# Reading a nanobody interface, swap by swap

The target is an HPr-type protein from Bacillota, annotated as a PTS HPr component phosphorylation site.

Target sequence: MVKRNIVLGNVANVQEFNRICGHMDFDVDLAQGKYLVDAKSIMGIFSLDMEKPLELCANTNDEALIDEKFKAFIQ

Starting nanobody (VHH): QLQLVESGGGLVQAGGSMRLSCAASGSIIGAVMGWHRQAPGKQRELVAAIKSGLIAYDDSVKGRFTISRDNTKNTVYLQMNSLKVEDTAVYYCARAVPEGGSYALYWGQGTQVTVSS

Predicted starting complex, target first:
């Protein structure tokens, strides 16, 4: 499990983030407080507060892939 | 109980336009609403989603479809322009509702859109 702190902030970032998640061969979730949602679902992402920090939770051991693909969103 | 009722589907020629409506049984203010579609033999796929001023579209419909809402009528719309045969599907309205530590999707019954060449 690879975890990173991210900020999305706007709709363009949400759409780009979601497209990247959709190309991953593993589950990707977003955590915020008590909520855990599927990052491959726009409806799920919209259920969170995107102006605040989120935690990316990727079901992989490949840290380099996560840092490369999600670089634009990682704090 | 939450209800979502779609209307406005039917037969339309390729290149034509159609407007779908989704009437909700309660307030949609602040709600996460969306349209999905399911073509025969395919999985149900997102078309568009809206939350307040945040709007997202699937790439296949971007620039052709517009999601909007009327909070006074508790209604979400999908304006579909430049329709293609590939847009043929059952279109479903959806609402995301908080459930435990995540969310659940509530679906309408669907409305058939058929685009003929």
């Amino acid at each position: 499990m690879v975890k990173r702190n991210i900020v999305l902030g706007n709709v363009a970032n949400v759409q780009e983030f979601n497209r990247i998640c959709g190309h991953m061969d593993f589950d990707v979730d977003l955590a915020q407080g008590k909520y855990l949602v599927d990052a491959k679902s726009i409806m799920g992402i919209f259920s969170l507060d995107m102006e605040k920090p989120l935690e990316l939770c990727a079901n992989t051991n490949d840290e380099a892939l996560i840092d490369e693909k999600f670089k634009a969103f990682i704090q | 109980q939450l209800q979502l009722v779609e209307s406005g589907g039917g037969l339309v020629q390729a290149g034509g336009s159609m407007r779908l409506s989704c009437a909700a049984s309660g307030s949609i203010i602040g709600a996460v609403m969306g349209w999905h579609r399911q073509a025969p033999g395919k999985q149900r796929e997102l078309v568009a989603a809206i939350k307040s001023g945040l709007i997202a579209y699937d790439d296949s419909v971007k620039g052709r479809f517009t999601i909007s809402r009327d909070n006074t009528k508790n209604t979400v719309y999908l304006q579909m322009n430049s329709l293609k045969v590939e847009d043929t599907a059952v279109y479903y309205c959806a609402r995301a509702v908080p459930e435990g530590g995540s969310y659940a999707l509530y679906w309408g019954q669907g409305t058939q859109v058929t685009v003929s060449s």

The site spans the target's helical residues Val11, Gln15, Ile42, Met43 and Phe46, a strand carrying Tyr35, Leu36 and Val37, and nearby loops. The binder meets it with framework residues and its three variable loops, CDR1 to CDR3. Numbering runs sequentially along each chain, not by an antibody scheme. All structures and binding effects here are model predictions, not experimental findings.

The starting design is the first running best.

## Trial 1

True or false: S102G with Y103S changes binding very little.

Prediction: false; binding deteriorates. In CDR3, Tyr103 lies against target Val37 and Gly44 and hydrogen-bonds to Ser41, whereas Ser103 bonds to target Ser47 instead. Gly102 holds the backbone of target Leu36, but binder Gly101 lets go of it. New packing elsewhere on target Met43 and Tyr35 apparently cannot compensate, though neither swap is tested alone.

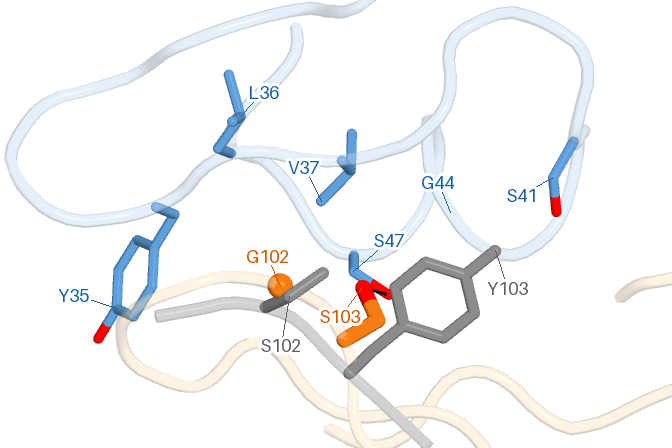
S102G and Y103S near target Leu36, Val37, Ser41 and Ser47, with old side chains gray, new ones orange and target residues blue. The close-ups each come from a single predicted structure, whose polar contacts are dashed; the description keeps to bonds found in a majority of the models.

## Trial 2

Should the variant with I50K and A96F bind worse than the running best?

Prediction: yes, far worse. Ile50 in CDR2 only grazes target Phe46, as Ala96 in CDR3 does target Met43 and Ser47. The variant cannot be placed reliably, so disruption by the added charge or bulk remains a guess.

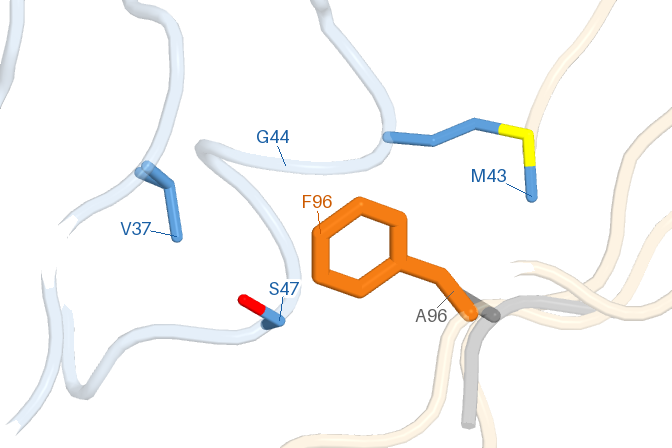
A96F near target Val37, Met43, Gly44 and Ser47.

## Trial 3

How do M33V and A56I alter recognition of the target?

Prediction: recognition is about unchanged. CDR1 position 33 skims target Met43 either way. In CDR2, Ala56 rests on target Gln15 and Phe46, and isoleucine also reaches Val11, Val14 and Ile42. More contact need not mean a better design.

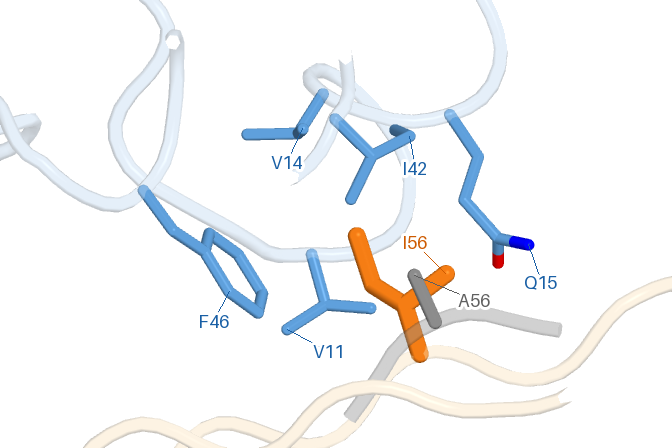
A56I among target Val11, Val14, Gln15, Ile42 and Phe46.

## Trial 4

Which label fits V32S with M33D: beneficial, detrimental or neutral?

Prediction: detrimental. In CDR1, Val32 sits against target Met43 and Phe46, while serine keeps only Phe46. Asp33, like the methionine before it, hardly meets the target. Lost hydrophobic cover or a poorly accommodated charge could each be responsible.

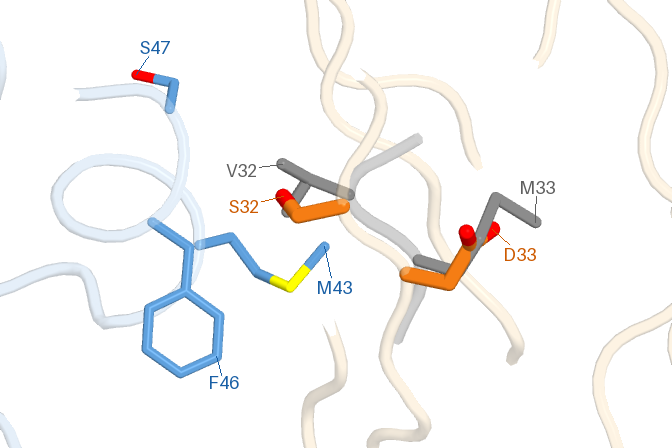
V32S and M33D beside target Met43, Phe46 and Ser47.

## Trial 5

How would you rate K51I as a change to binding?

Prediction: harmful, most likely. Lys51 in CDR2 leans on target Phe46 and hydrogen-bonds to the target backbone at Phe46 and Leu48. Isoleucine keeps the packing but has no side-chain donor, which suggests that those bonds matter.

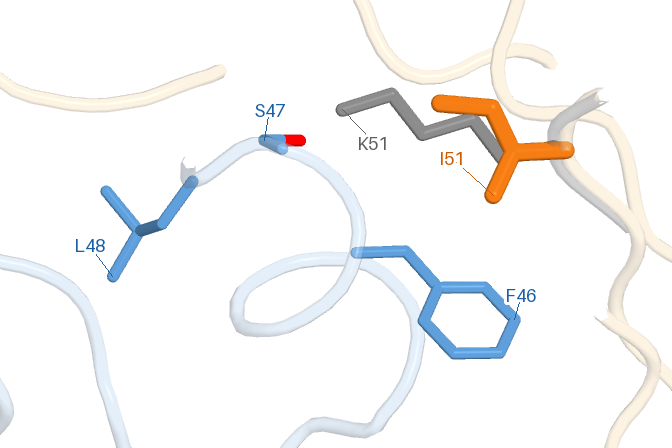
K51I beside target Phe46, Ser47 and Leu48.

## Trial 6

True or false: A56M makes little difference to binding.

Prediction: true. Methionine retains alanine's contacts with target Gln15 and Phe46 and adds Ile42, while binder Leu46 and Tyr103 settle against target Met43. There seems to be room at position 56, but little reward for filling it.

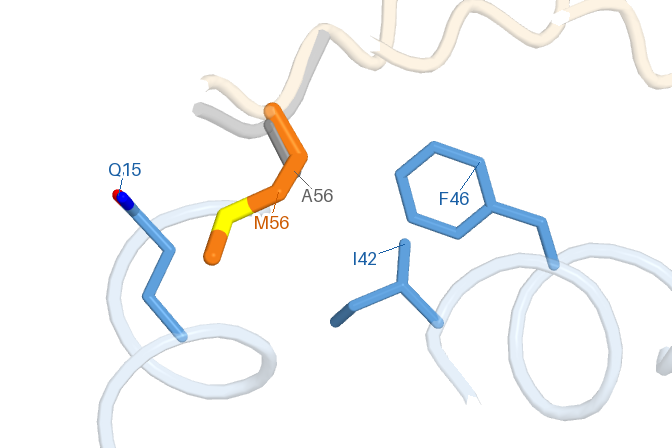
A56M near target Gln15, Ile42 and Phe46.

## Trial 7

Would you expect V32W with Y103Q to weaken binding?

Prediction: yes, greatly. Tryptophan adds bulk where Val32 fits against target Met43 and Phe46, and glutamine removes the ring lying on target Val37 and Gly44. No dependable binding arrangement emerges to show which swap does the damage.

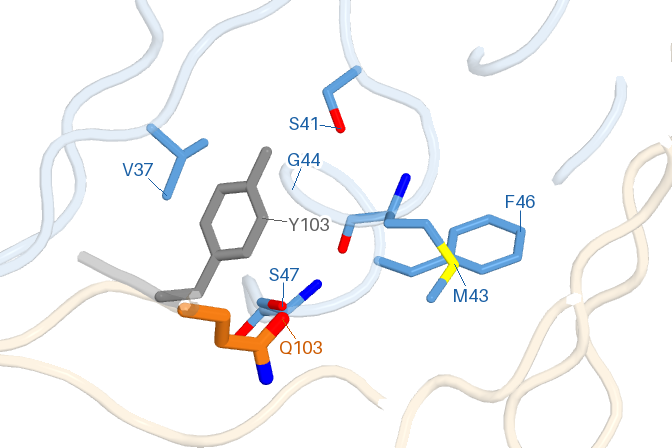
Y103Q, with the variant laid onto the earlier design's pose, near target Val37, Ser41 and Gly44.

## Trial 8

What does G100E do to recognition?

Prediction: it stays about the same. Neither glycine nor glutamate at this CDR3 position makes lasting contact with the target, so the new charge probably sits in solvent.

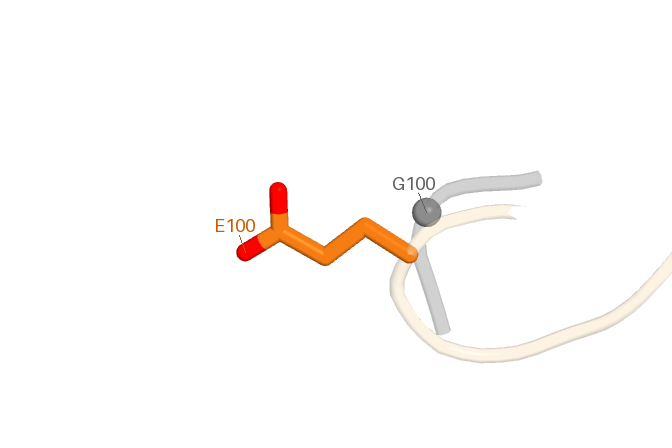
G100E, with no target residue close enough to draw.

## Trial 9

Is G34F with I50Y beneficial, detrimental or neutral?

Prediction: strongly detrimental. Gly34 in CDR1 and Ile50 in CDR2 only brush target Met43 and Phe46, respectively. The new rings might crowd the interface or the nanobody's own fold, but the variant's placement is too uncertain to tell.

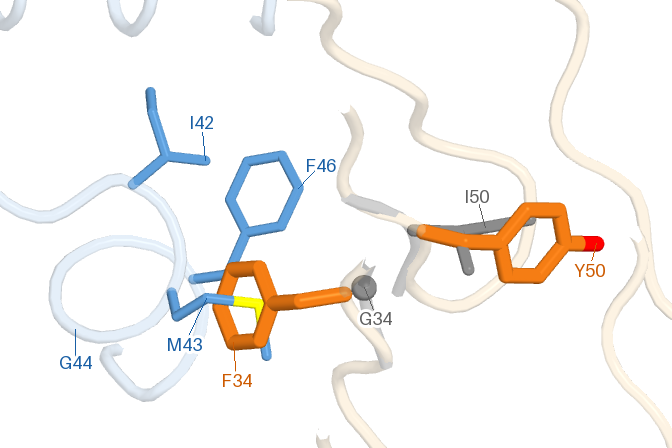
G34F and I50Y, laid onto the earlier design's pose, near target Ile42, Met43 and Phe46.

## Trial 10

How would you rate A56V together with S102N?

Prediction: neutral, most likely. Valine adds target Ile42 to alanine's contacts. Asn102 gives up serine's hydrogen bond to the backbone of target Leu36 and merely skims that strand. Both effects may be small, or they may cancel.

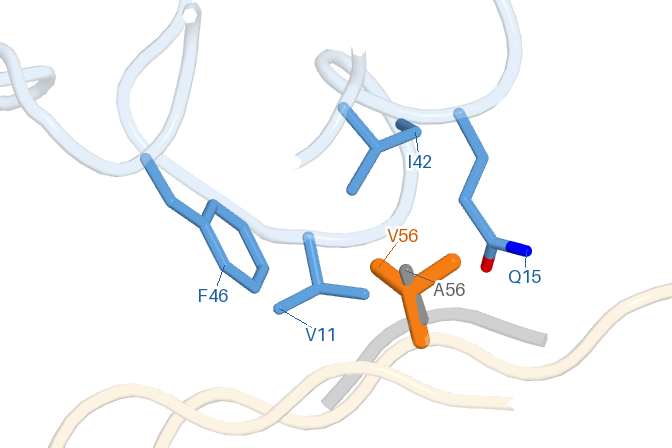
A56V among target Val11, Gln15, Ile42 and Phe46.

## Trial 11

True or false: Y57L leaves binding close to that of the running best.

Prediction: true. Tyr57 in CDR2 hydrogen-bonds to target Gln15 through its backbone, whereas leucine makes only glancing contact. Neither the ring nor that bond appears essential here.

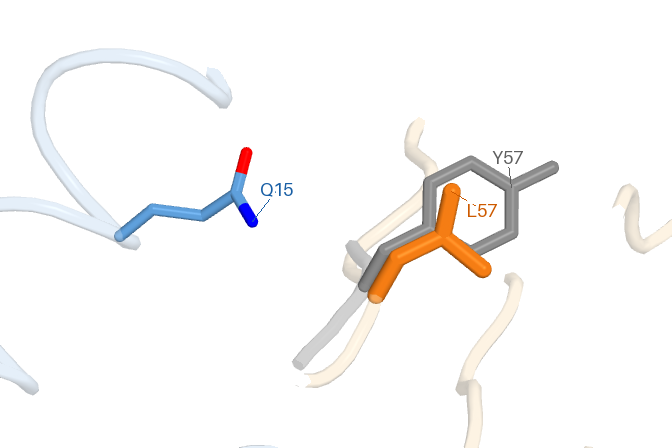
Y57L beside target Gln15.

## Trial 12

Should V32T with I50P bind less well than the running best?

Prediction: yes, far less well. Threonine puts a hydroxyl where Val32 meets the hydrophobic target Met43 and Phe46. Proline removes a backbone donor and could distort CDR2 near that same phenylalanine. Without a trustworthy modelled complex, both explanations stay tentative.

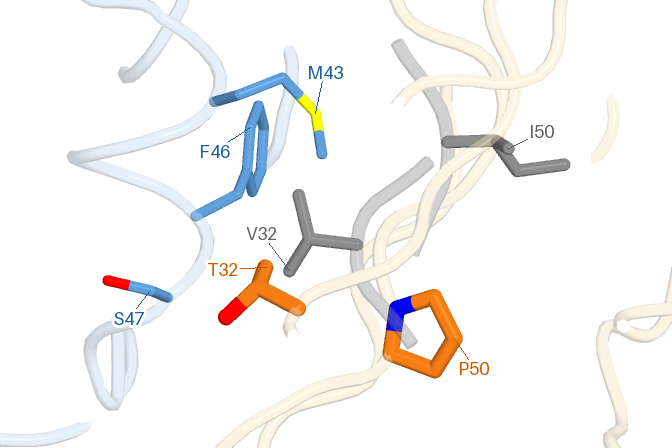
V32T and I50P near target Met43, Phe46 and Ser47.

## Trial 13

How do K51R and G53E alter the way the binder recognises the target?

Prediction: recognition improves, and both CDR2 swaps enter the running best. Arginine preserves lysine's packing on target Phe46 and its bonds to the backbone of Phe46 and Leu48. Position 53 has no stable target contact before or after. The contacts therefore do not explain the gain, and neither swap can claim it alone.

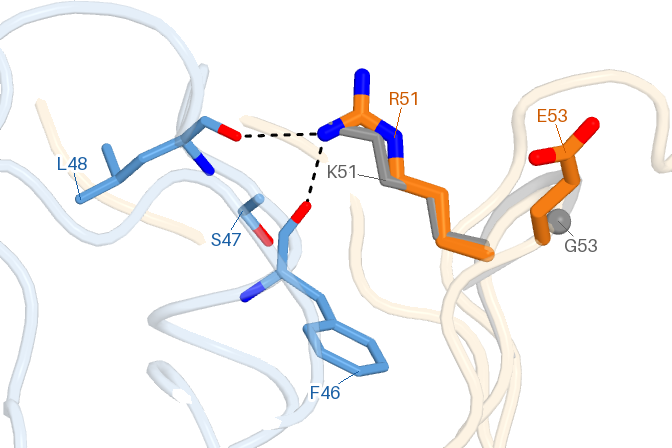
K51R and G53E near target Phe46, Ser47 and Leu48.

## Trial 14

Which label would you give L54M: beneficial, detrimental or neutral?

Prediction: beneficial, so Met54 joins the running best. Leu54 in CDR2 touches target Val11, Phe46 and Met50, and methionine keeps Val11 and Phe46. Its flexible, unbranched chain may fit this hydrophobic patch more comfortably, although the contacts alone show no advantage.

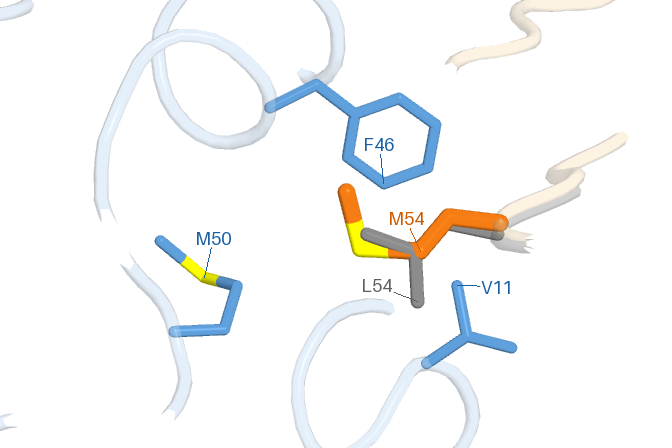
L54M near target Val11, Phe46 and Met50.

## Trial 15

How does Y103K rate as a modification?

Prediction: very harmful, most likely. Lysine still meets target Val37 but loses tyrosine's contact with Gly44 and its bond to Ser41. Binder Ser102 also releases target Leu36, and binder Ala96 leaves target Met43, despite new packing elsewhere on target Ser47 and Met50. A charge beside the nonpolar Val37 plausibly unsettles CDR3.

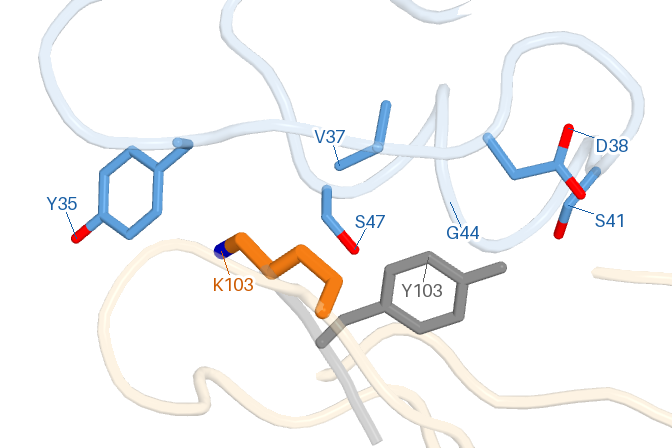
Y103K near target Val37, Ser41 and Gly44.

## Trial 16

True or false: A56G hardly affects binding.

Prediction: false; binding deteriorates sharply. Without alanine's methyl group, packing against target Gln15 and Phe46 all but disappears, and the backbone bond to Gln15 shifts from binder Tyr57 to Ile55. Since isoleucine, methionine and valine are tolerated, this position seems to need at least a small side chain, for packing or for backbone stiffness.

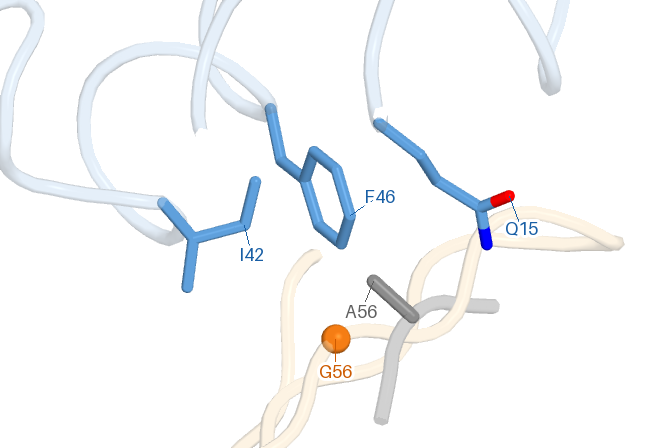
A56G near target Gln15, Ile42 and Phe46.

## Trial 17

Should the M54R variant bind worse than the running best?

Prediction: yes, worse. Arginine keeps methionine's contacts with target Val11 and Phe46, reaches Met50 and forms a salt bridge with target Glu51. Drawing a charged group out of water beside a hydrophobic patch may cost more than the bridge returns.

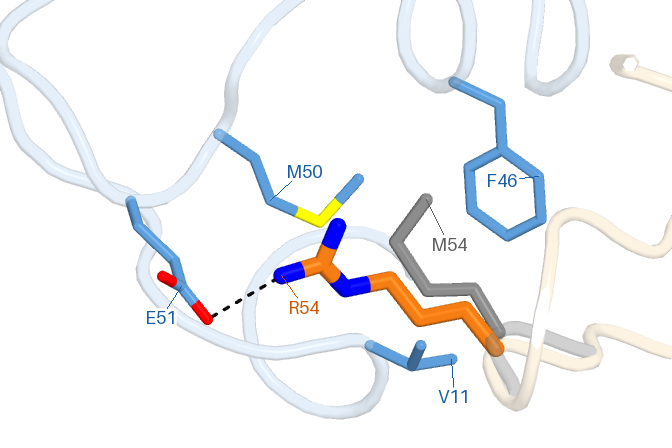
M54R among target Val11, Phe46, Met50 and Glu51.

## Trial 18

What happens to recognition with P98L and Y103A?

Prediction: it improves, and both CDR3 swaps are kept. Pro98 only grazes target Tyr35, whereas leucine nestles against Tyr35 and Ser47. Ala103 retains target Val37 but gives up Gly44 and Ser41. Binder Ser102 loses its bond to target Leu36, while binder Val32 and Arg51 both engage target Ser47. The smaller residue may make room for leucine, but the swaps are only tested together.

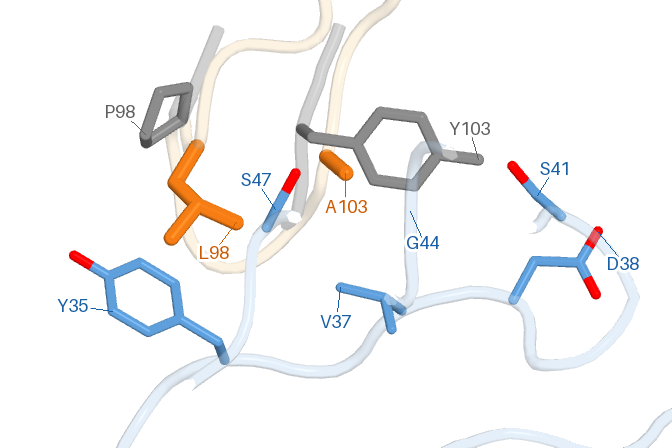
P98L and Y103A near target Tyr35, Val37, Ser41 and Ser47.

## What this target wants from a binder

The overall best carries K51R, G53E, L54M, P98L and Y103A. It is predicted to bind far better than the start, with a confidently modelled interface.

Final sequence: QLQLVESGGGLVQAGGSMRLSCAASGSIIGAVMGWHRQAPGKQRELVAAIRSEMIAYDDSVKGRFTISRDNTKNTVYLQMNSLKVEDTAVYYCARAVLEGGSAALYWGQGTQVTVSS

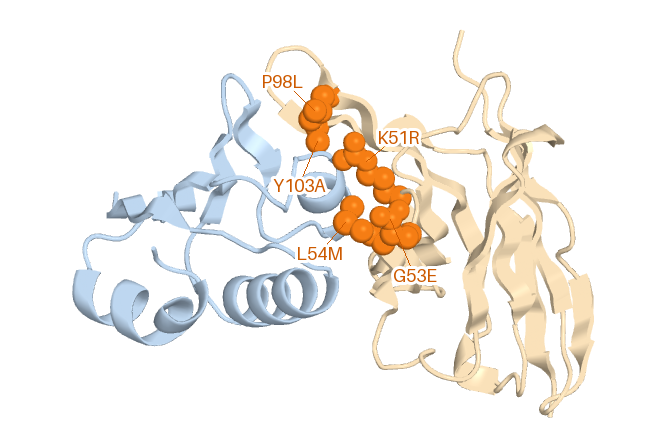
The whole final complex, with the target pale blue, the binder pale orange and side chains that differ from the start as orange spheres.

The predictions favor nonpolar cover over target Met43 and Phe46. Binder Val32 touches both; binder Leu46, Ala94, Ala96 and Leu105 surround the methionine, and Ala49, Arg51, Met54 and Ala56 surround the phenylalanine.

In CDR2, they favor a long hydrogen-bond donor at 51 to reach the target backbone, methionine over leucine or arginine at 54, and at least a methyl group at 56. In CDR3, they favor Leu98 paired with Ala103 against target Tyr35, Ser47 and Val37, while binder Gly101 bonds backbone to backbone with target Leu36. Binder positions 57 and 100 tolerate the swaps tried.

The predictions disfavor isoleucine at 51, glycine at 56 and lysine at 103. Every pair of swaps that alters binder Val32 or Ile50 also fares poorly, including those adding rings at 34 or 96, so these positions are safest left alone even though the blame cannot be divided.